Researcher: A cysteine on a strand of RuvC, the bacterial crossover junction endodeoxyribonuclease, lies at the heart of the site for this 68-residue minibinder.

The target sequence is: MSSARWLRKSFSRSREKNNDPRPEMIILGIDPGLTTTGFGGIRCVHTTPSLITCGSIKTSPREHISRRLFQIHTDINTVINSLRPDLIAVEKAFSLVRYPRAGILLGGVLGIIYLSVFNQNVPMIELTPKEIKNALAGYGGAGKLQIKSAIKRALGVTNIHSSHASDALAVALTAFYRERGRRNR

The starting binder is: MEIFLQHNGKIYKYKSVEEAAKALEENKEGSSVVFNIDPDGKPLSKEELDKYLEAFEILEKKRDELFK

Folding the sequences together gives this model.
Amino acid sequence: MSSARWLRKSFSRSREKNNDPRPEMIILGIDPGLTTTGFGGIRCVHTTPSLITCGSIKTSPREHISRRLFQIHTDINTVINSLRPDLIAVEKAFSLVRYPRAGILLGGVLGIIYLSVFNQNVPMIELTPKEIKNALAGYGGAGKLQIKSAIKRALGVTNIHSSHASDALAVALTAFYRERGRRNR
Amino acid sequence: MEIFLQHNGKIYKYKSVEEAAKALEENKEGSSVVFNIDPDGKPLSKEELDKYLEAFEILEKKRDELFK
């Protein structure tokens, strides 16, 4: 039963003709932000995740907010279309009581991301920072180094320096571990 | 090595970090730096993955400078 492994058209799942009993799952993690939105896509086969894609969407602070939101919407739709994930995980918005304008703008970014996910008919979950730290490091107070170390170990890579792409991969991995625990029950 | 950038909802492919960096300079609007595993789906070694991630770091820094 080896035929499915050669049928690789990167993010296309509609071209598989094989009845492999070991389903592949593609998970996209998103780290929302007005200036920078991070994304990370992983392929999961049984218990093994592997890196497919990662990156960040940057908007210009010199542009009007509507143009910045349009850019994020456009680029996140392209990422979703290219990757064709089975599940999208988004880091849950955190309200900044001290900076309510920043919270309102982040809410706008989340809104266009949620809309994009809905329009693409992809299941979505939200994860809090505490849930991510618990899943990757074993407790909710884990530091940045512990989280990065967990990502490197899980994906088999030596370095991940971009904080936004790294955070998005953490979101994707957390979703995978939660999905794996749910199915094992 | 193939490096992918996204601009206005389109994905562009470049053969090197240098070519991708030049393209970022020529596209001053918002853009994504997209690191993709080979479209043919061949597994990458740890060394290959690390090289792609280093290229991504270089390009992210370049884009940050351009957006200041």

How do they fit together?

Modeller: The binder's third strand pairs with the target strand carrying Cys54, while its second helix covers that strand and the target's loop from Val157 to Ser162. Every structure and effect here is computed rather than measured, with outcomes resting on how a predictive model rates the interface.

Researcher: What does F35S do in the binder's third strand?

Modeller: It is predicted to be tolerated, with no real gain, so the starting design stays. Phe35 rests against the target's Leu51 and Cys54 and makes backbone hydrogen bonds to that strand. Serine gives these up and touches the target's Phe39. A new hydrogen bond from binder Ser31 to target Asp75 may help compensate.

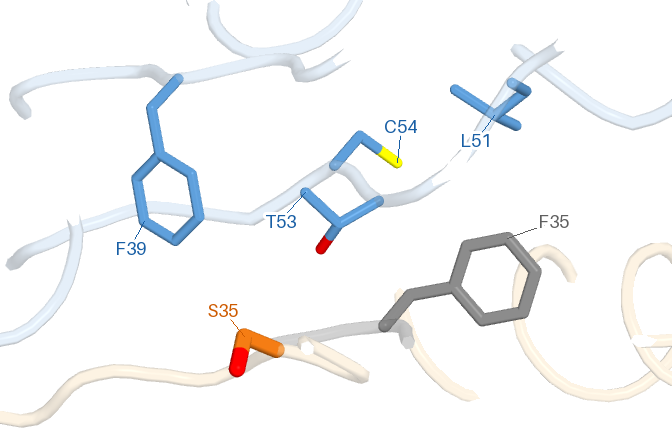
F35S is shown with the old side chain gray, the new one orange, and target residues Phe39, Leu51, Thr53 and Cys54 blue. The close-ups each come from a single predicted structure, whose polar contacts are dashed; the text goes by what most predictions agree on, which may be fewer bonds.

Researcher: And S31M, earlier in that strand?

Modeller: This replacement is predicted to boost binding and gives the new running best. Ser31 pairs through its backbone with target Lys58, whereas methionine finds no lasting partner. Binder Glu57 gains contact with target Ile160, but the contacts do not clearly explain the improvement.

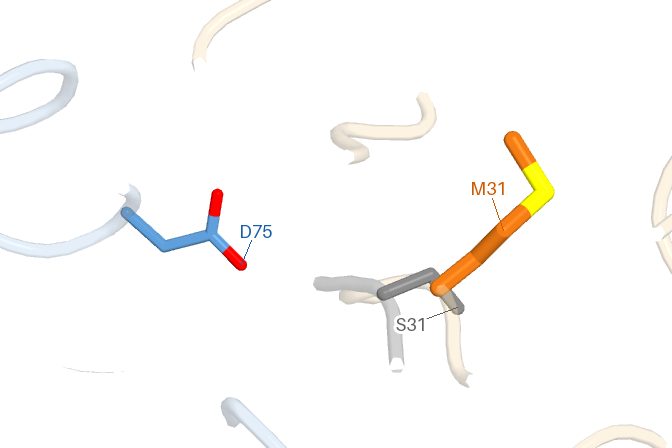
S31M is shown with target Asp75.

Researcher: How does V34Q+D40Q+D64R fare?

Modeller: It is predicted to be severely damaging and is dropped. Gln34 touches target Phe39 as valine does, and loop position 40 stays peripheral. In the helix, Arg64 forfeits the aspartate's salt bridge to target Lys58 and brings a like charge near it. That is a plausible cause, though the replacements cannot be separated.

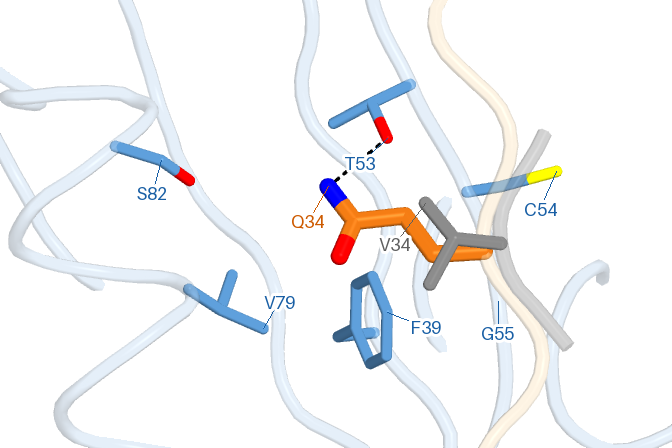
V34Q appears among target residues including Phe39, Cys54 and Val79.

Researcher: What about F56L in the second helix?

Modeller: Predicted binding is essentially unchanged, so the running best stands. Leucine keeps the phenylalanine's contacts with target Cys54, Gly55 and Ser162 but misses Ala165, and neighbouring binder Glu57 loses hydrogen bonds. A smaller hydrophobic side chain seems adequate in this setting.

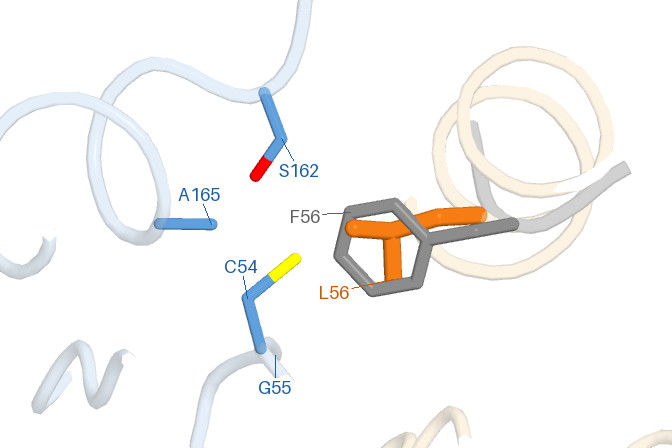
F56L is drawn with target Cys54, Gly55, Ser162 and Ala165.

Researcher: What happens with F35D?

Modeller: It is predicted to destabilize the complex greatly. Phe35 lies against target Leu51 and Cys54, but with aspartate the binder cannot be placed reliably, so its contacts are unknown. Burying a charge on that nonpolar patch is probably costly.

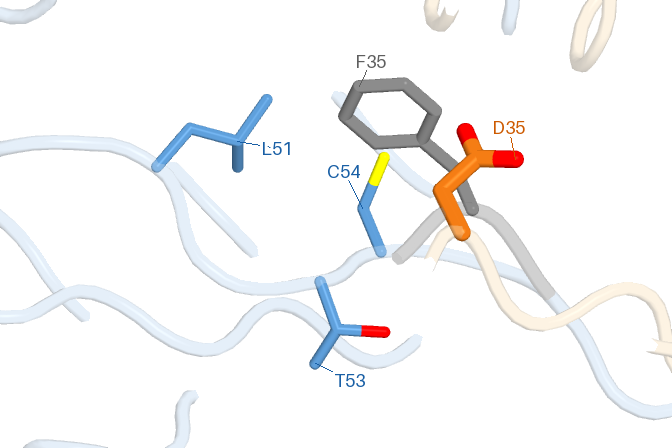
F35D is shown with target Leu51, Thr53 and Cys54.

Researcher: And the candidate F35S+I37P+L53F?

Modeller: That combination is predicted to diminish binding sharply. Binder positions 35 and 37 lose their steady contacts, including backbone pairing with target Cys54 and Ile52. In the helix, Phe53 adds target Cys54 and Ile160 to the leucine's partners, Leu51 and Val157. Proline lacks an amide hydrogen and may undo the pairing, but its effect is not isolated.

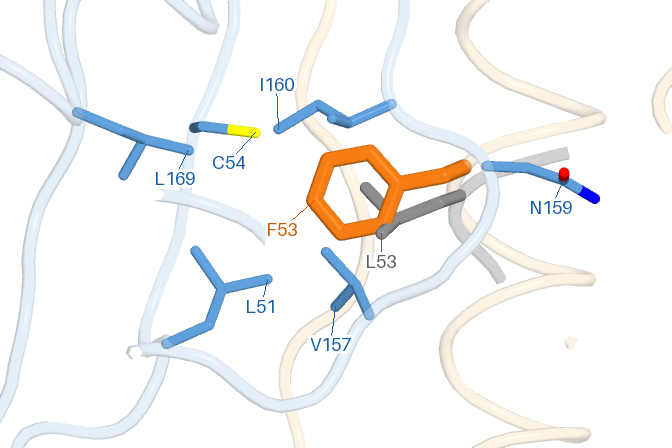
L53F appears with target residues including Leu51, Cys54, Val157 and Ile160.

Researcher: What does I11G do in the second strand?

Modeller: It is predicted to be damaging. Ile11 nestles against the target's Ser3, Ala4 and Thr78, while glycine only grazes Ser3. Removing the side chain costs that packing and may also make the binder's strand floppier.

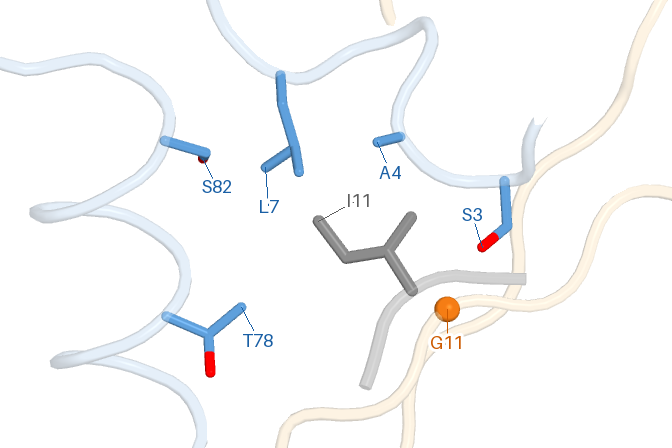
I11G is drawn with target residues including Ser3, Ala4 and Thr78.

Researcher: How about V33F+N36E+F67E?

Modeller: Together they are predicted to destabilize the complex badly. Phe33 gains backbone pairing with target Ser56, and Glu36 meets target Trp6 and Leu7, where both old residues make only glancing contact. However, Glu67 trades the aromatic ring's cover of target Lys58, Thr59 and Ser60 for a backbone hydrogen bond to Arg62. That loss at the helix end may matter, though no single replacement can be blamed.

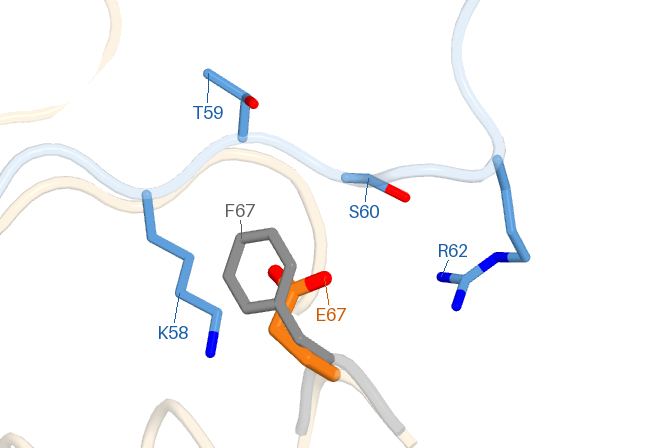
F67E is shown with target Lys58, Thr59, Ser60 and Arg62.

Researcher: What comes of G9Y+P39I+E57D?

Modeller: The set is predicted to be tolerated but is not carried forward. In the binder's loops, Tyr9 exchanges a backbone hydrogen bond to target Asp75 for contacts with His73 and Thr74, and position 39 moves from target Trp6 to Ile52. The shorter Asp57 keeps target His161 but loses Ile160 and Ser162. Gains and losses may cancel.

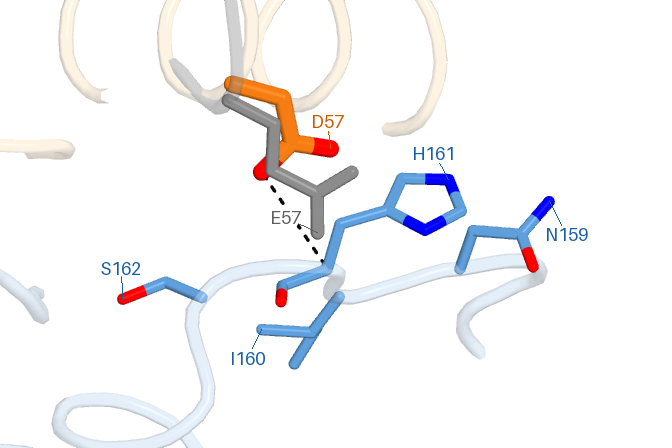
E57D appears beside target Asn159, Ile160, His161 and Ser162.

Researcher: And F35T?

Modeller: Threonine is predicted to diminish binding. It keeps the backbone pairing with target Cys54 and adds a hydrogen bond there, but loses the ring's packing against Leu51 and Cys54. Since serine is tolerated in the starting design, lost bulk is unlikely to be the whole explanation.

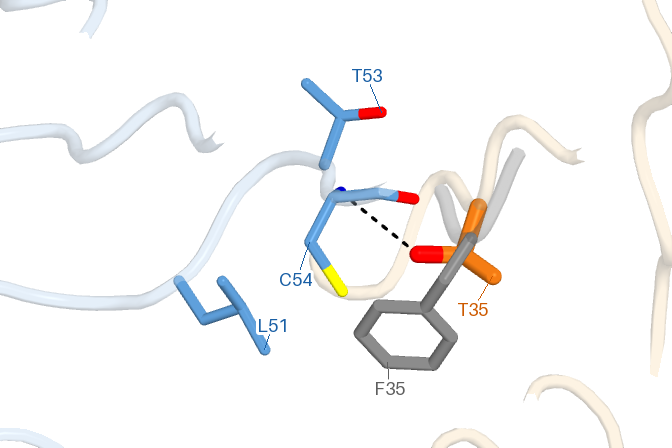
F35T is drawn with target Leu51, Thr53 and Cys54.

Researcher: What about F35P?

Modeller: It is predicted to be highly damaging, and no dependable bound arrangement emerges. Phe35 pairs with the backbone of target Cys54. Proline cannot donate a backbone hydrogen bond and fits strands poorly, so it probably disrupts that pairing.

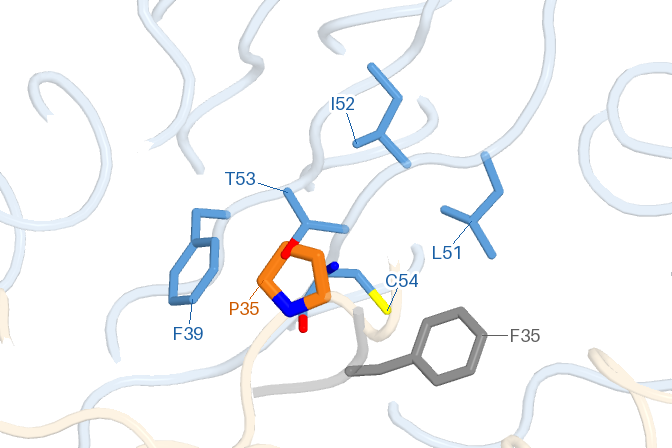
F35P is laid onto the earlier design's pose, with target Phe39 and Leu51 through Cys54.

Researcher: What does I37S do, in the loop after the third strand?

Modeller: It is predicted to stabilize the complex, and it joins S31M in the running best. Ile37 leans on target Leu51 and pairs with the backbone of Ile52. Serine keeps that pairing while its hydroxyl bonds to the backbone of both residues, which suggests that a small polar group suits this strand edge. Binder Ile11, Val34 and Asn36 also gain contacts with target Trp6.

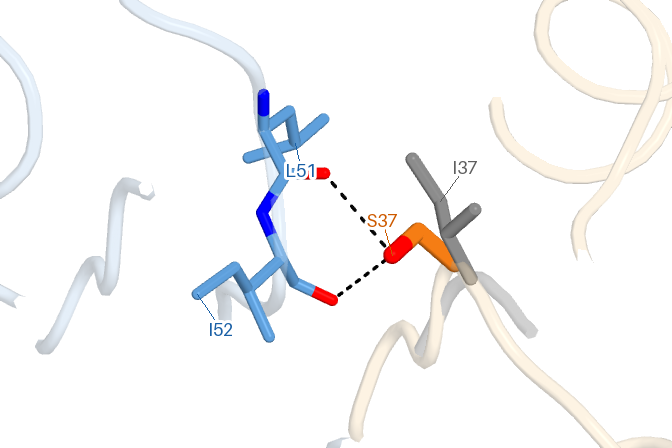
I37S is shown with target Leu51 and Ile52.

Researcher: How does F56L fare on this background?

Modeller: Here it is predicted to diminish binding, so it is set aside. Phe56 touches target Cys54, Gly55 and Ala165, but leucine retains only Gly55, and binder Phe4 and Ile11 lose target Trp6. Leucine preserves less packing than it does on the earlier background, which may explain the difference.

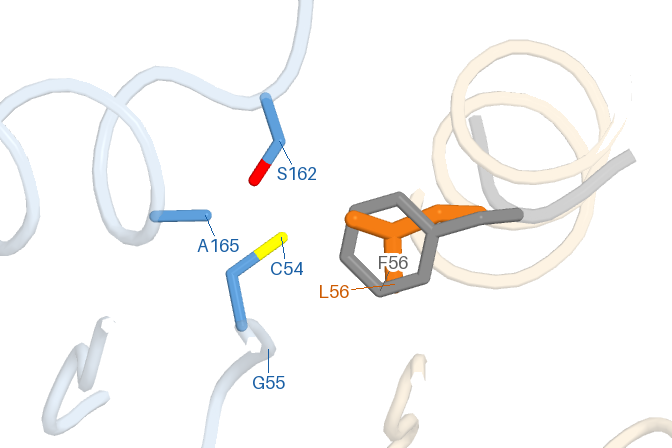
F56L appears with target Cys54, Gly55, Ser162 and Ala165.

Researcher: And S32I+F35S+F56L?

Modeller: This candidate is predicted to be advantageous, and all three replacements enter the running best. The binder shifts on the target. Ile32 pairs backbone to backbone with target Ser56, replacing the serine's side-chain bond, and binder Gly30 pairs with target Lys58. Ser35 leaves target Leu51 and Cys54, stays against Thr53 and hydrogen bonds to Trp6. Leu56 meets target Cys54, Gly55 and Ser162.

The strand pairing has slipped by one residue, with binder Val34 now opposite target Cys54. The benefit may come from this new alignment, and it cannot be assigned to one replacement.

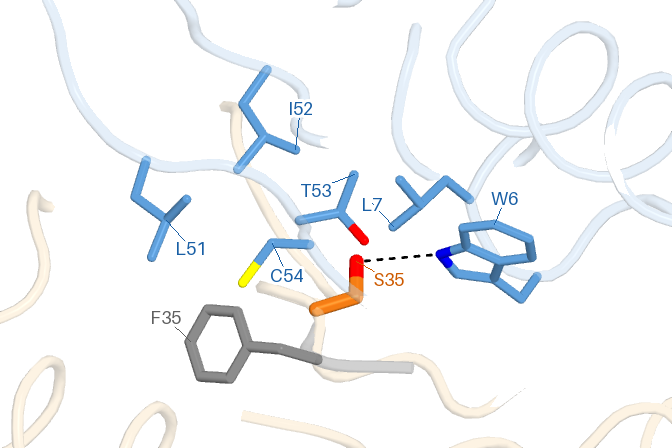
F35S is drawn with target residues including Trp6, Leu51, Thr53 and Cys54.

Researcher: What happens with G30L, just before the third strand?

Modeller: Leucine is predicted to destabilize the complex strongly. The glycine's backbone bond to target Lys58 disappears, and leucine makes no stable contact in return. The turn into the strand may need a backbone shape that glycine adopts more easily.

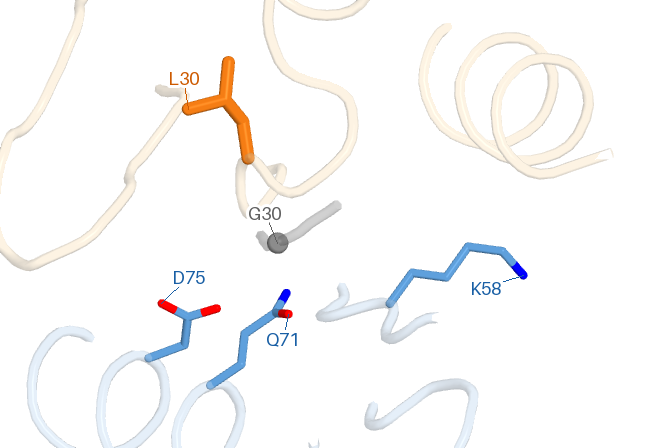
G30L is shown with target Lys58, Gln71 and Asp75.

Researcher: And N8D, in the loop between the first two strands?

Modeller: It is predicted to be neutral, and the running best keeps Asn8. Asparagine hydrogen bonds to target Arg67, while aspartate holds no steady contact despite its complementary charge. That bond seems to contribute little.

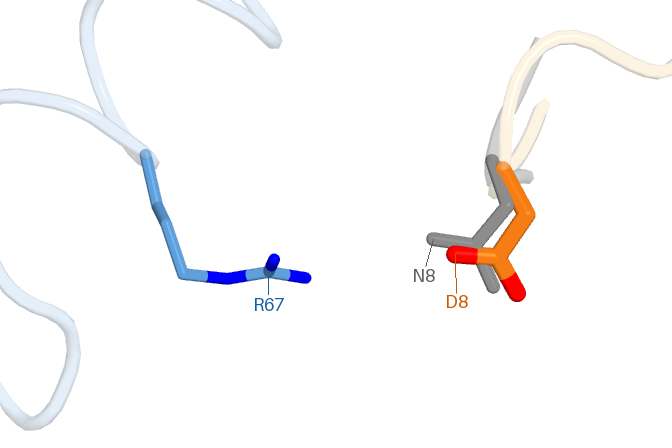
N8D appears with target Arg67.

Researcher: What does D50Y do in the second helix?

Modeller: It is predicted to diminish binding greatly. Asp50 hydrogen bonds to both the backbone and side chain of target Thr158. Tyrosine abandons those bonds to lie against target Val157, and binder Gln6 loses target Thr78. A compact carboxylate appears to fit this loop in a way the bulky ring cannot.

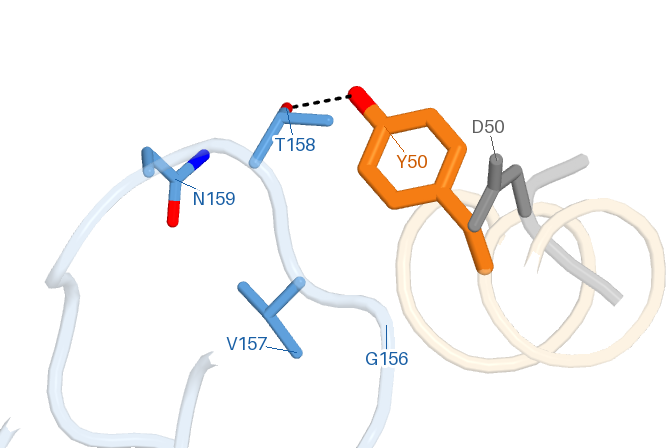
D50Y is drawn with target Gly156, Val157, Thr158 and Asn159.

Researcher: How about I11Y+I32T+R63Y?

Modeller: The combination is predicted to be very damaging, and the binder shifts again. Position 11 moves from target Trp6 to Ser3 and Thr78. Thr32 exchanges backbone pairing with target Ser56 for contacts with Phe39, Ile57 and Asp75. Tyr63 stays by target Lys58 but loses the arginine's bonds to Ser56. Binder Gly30 also lets go of target Lys58, so disturbed strand alignment may contribute, although no replacement is isolated.

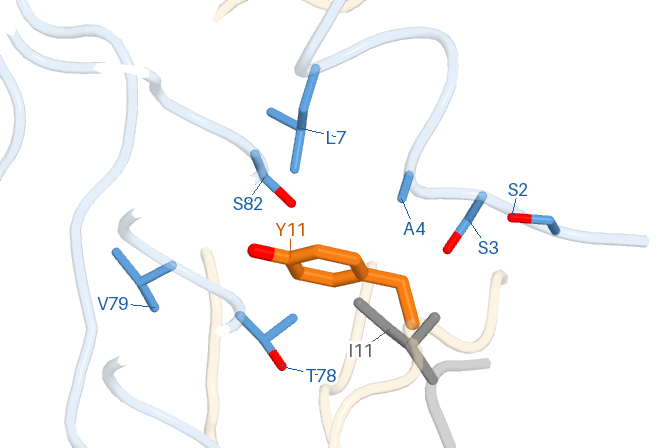
I11Y is shown with target residues including Ser3, Leu7 and Thr78.

Researcher: Which design is best overall?

Modeller: The one carrying S31M+S32I+F35S+I37S+F56L. These replacements together are predicted to boost binding greatly over the start, and the interface is modelled with confidence.

Its sequence is: MEIFLQHNGKIYKYKSVEEAAKALEENKEGMIVVSNSDPDGKPLSKEELDKYLEALEILEKKRDELFK

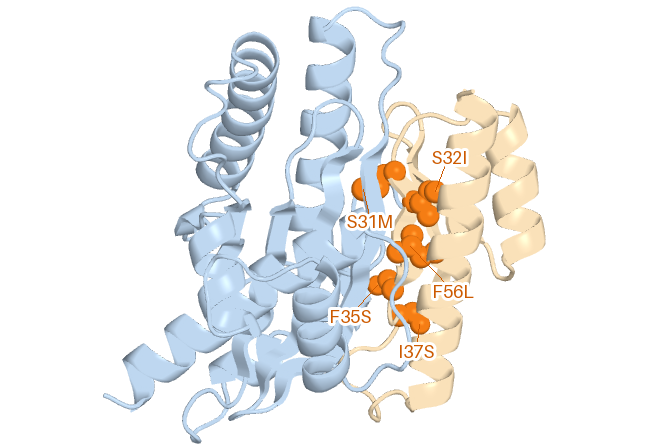
The whole final complex shows the target in pale blue and the binder in pale orange, with side chains that differ from the start as orange spheres.

Researcher: What does this target want from a binder?

Modeller: The predictions favor a strand that extends the target's sheet, with binder Gly30, Ile32, Val34 and Asn36 pairing with target Lys58, Ser56, Cys54 and Ile52 respectively. Nonpolar side chains support it: binder Met31 now sits among target Phe39, Ile57 and Val79, while binder Phe4, Ile11 and Val33 gather around target Trp6. Small polar serines suit binder positions 35 and 37 in this arrangement.

Along the binder's helix, the favored design has leucines at 49, 53 and 56 over the patch formed by target Leu51, Cys54, Val157 and Ile160. Polar anchors flank them, with Asp50 reaching target Thr158, Glu60 and Arg63 reaching target Ser56, and Asp64 reaching target Lys58. Aromatic Phe67 covers target Lys58 to Ser60. Support for positions 63, 64 and 67 comes only from contacts and combined replacements, and 49 and 60 are never varied.

The predictions argue against proline or aspartate at binder position 35, leucine in place of Gly30, tyrosine in place of Asp50, and stripping the side chain from Ile11. They also favor judging each replacement in context, since F56L is tolerated on one background, damaging on another, and present in the best design.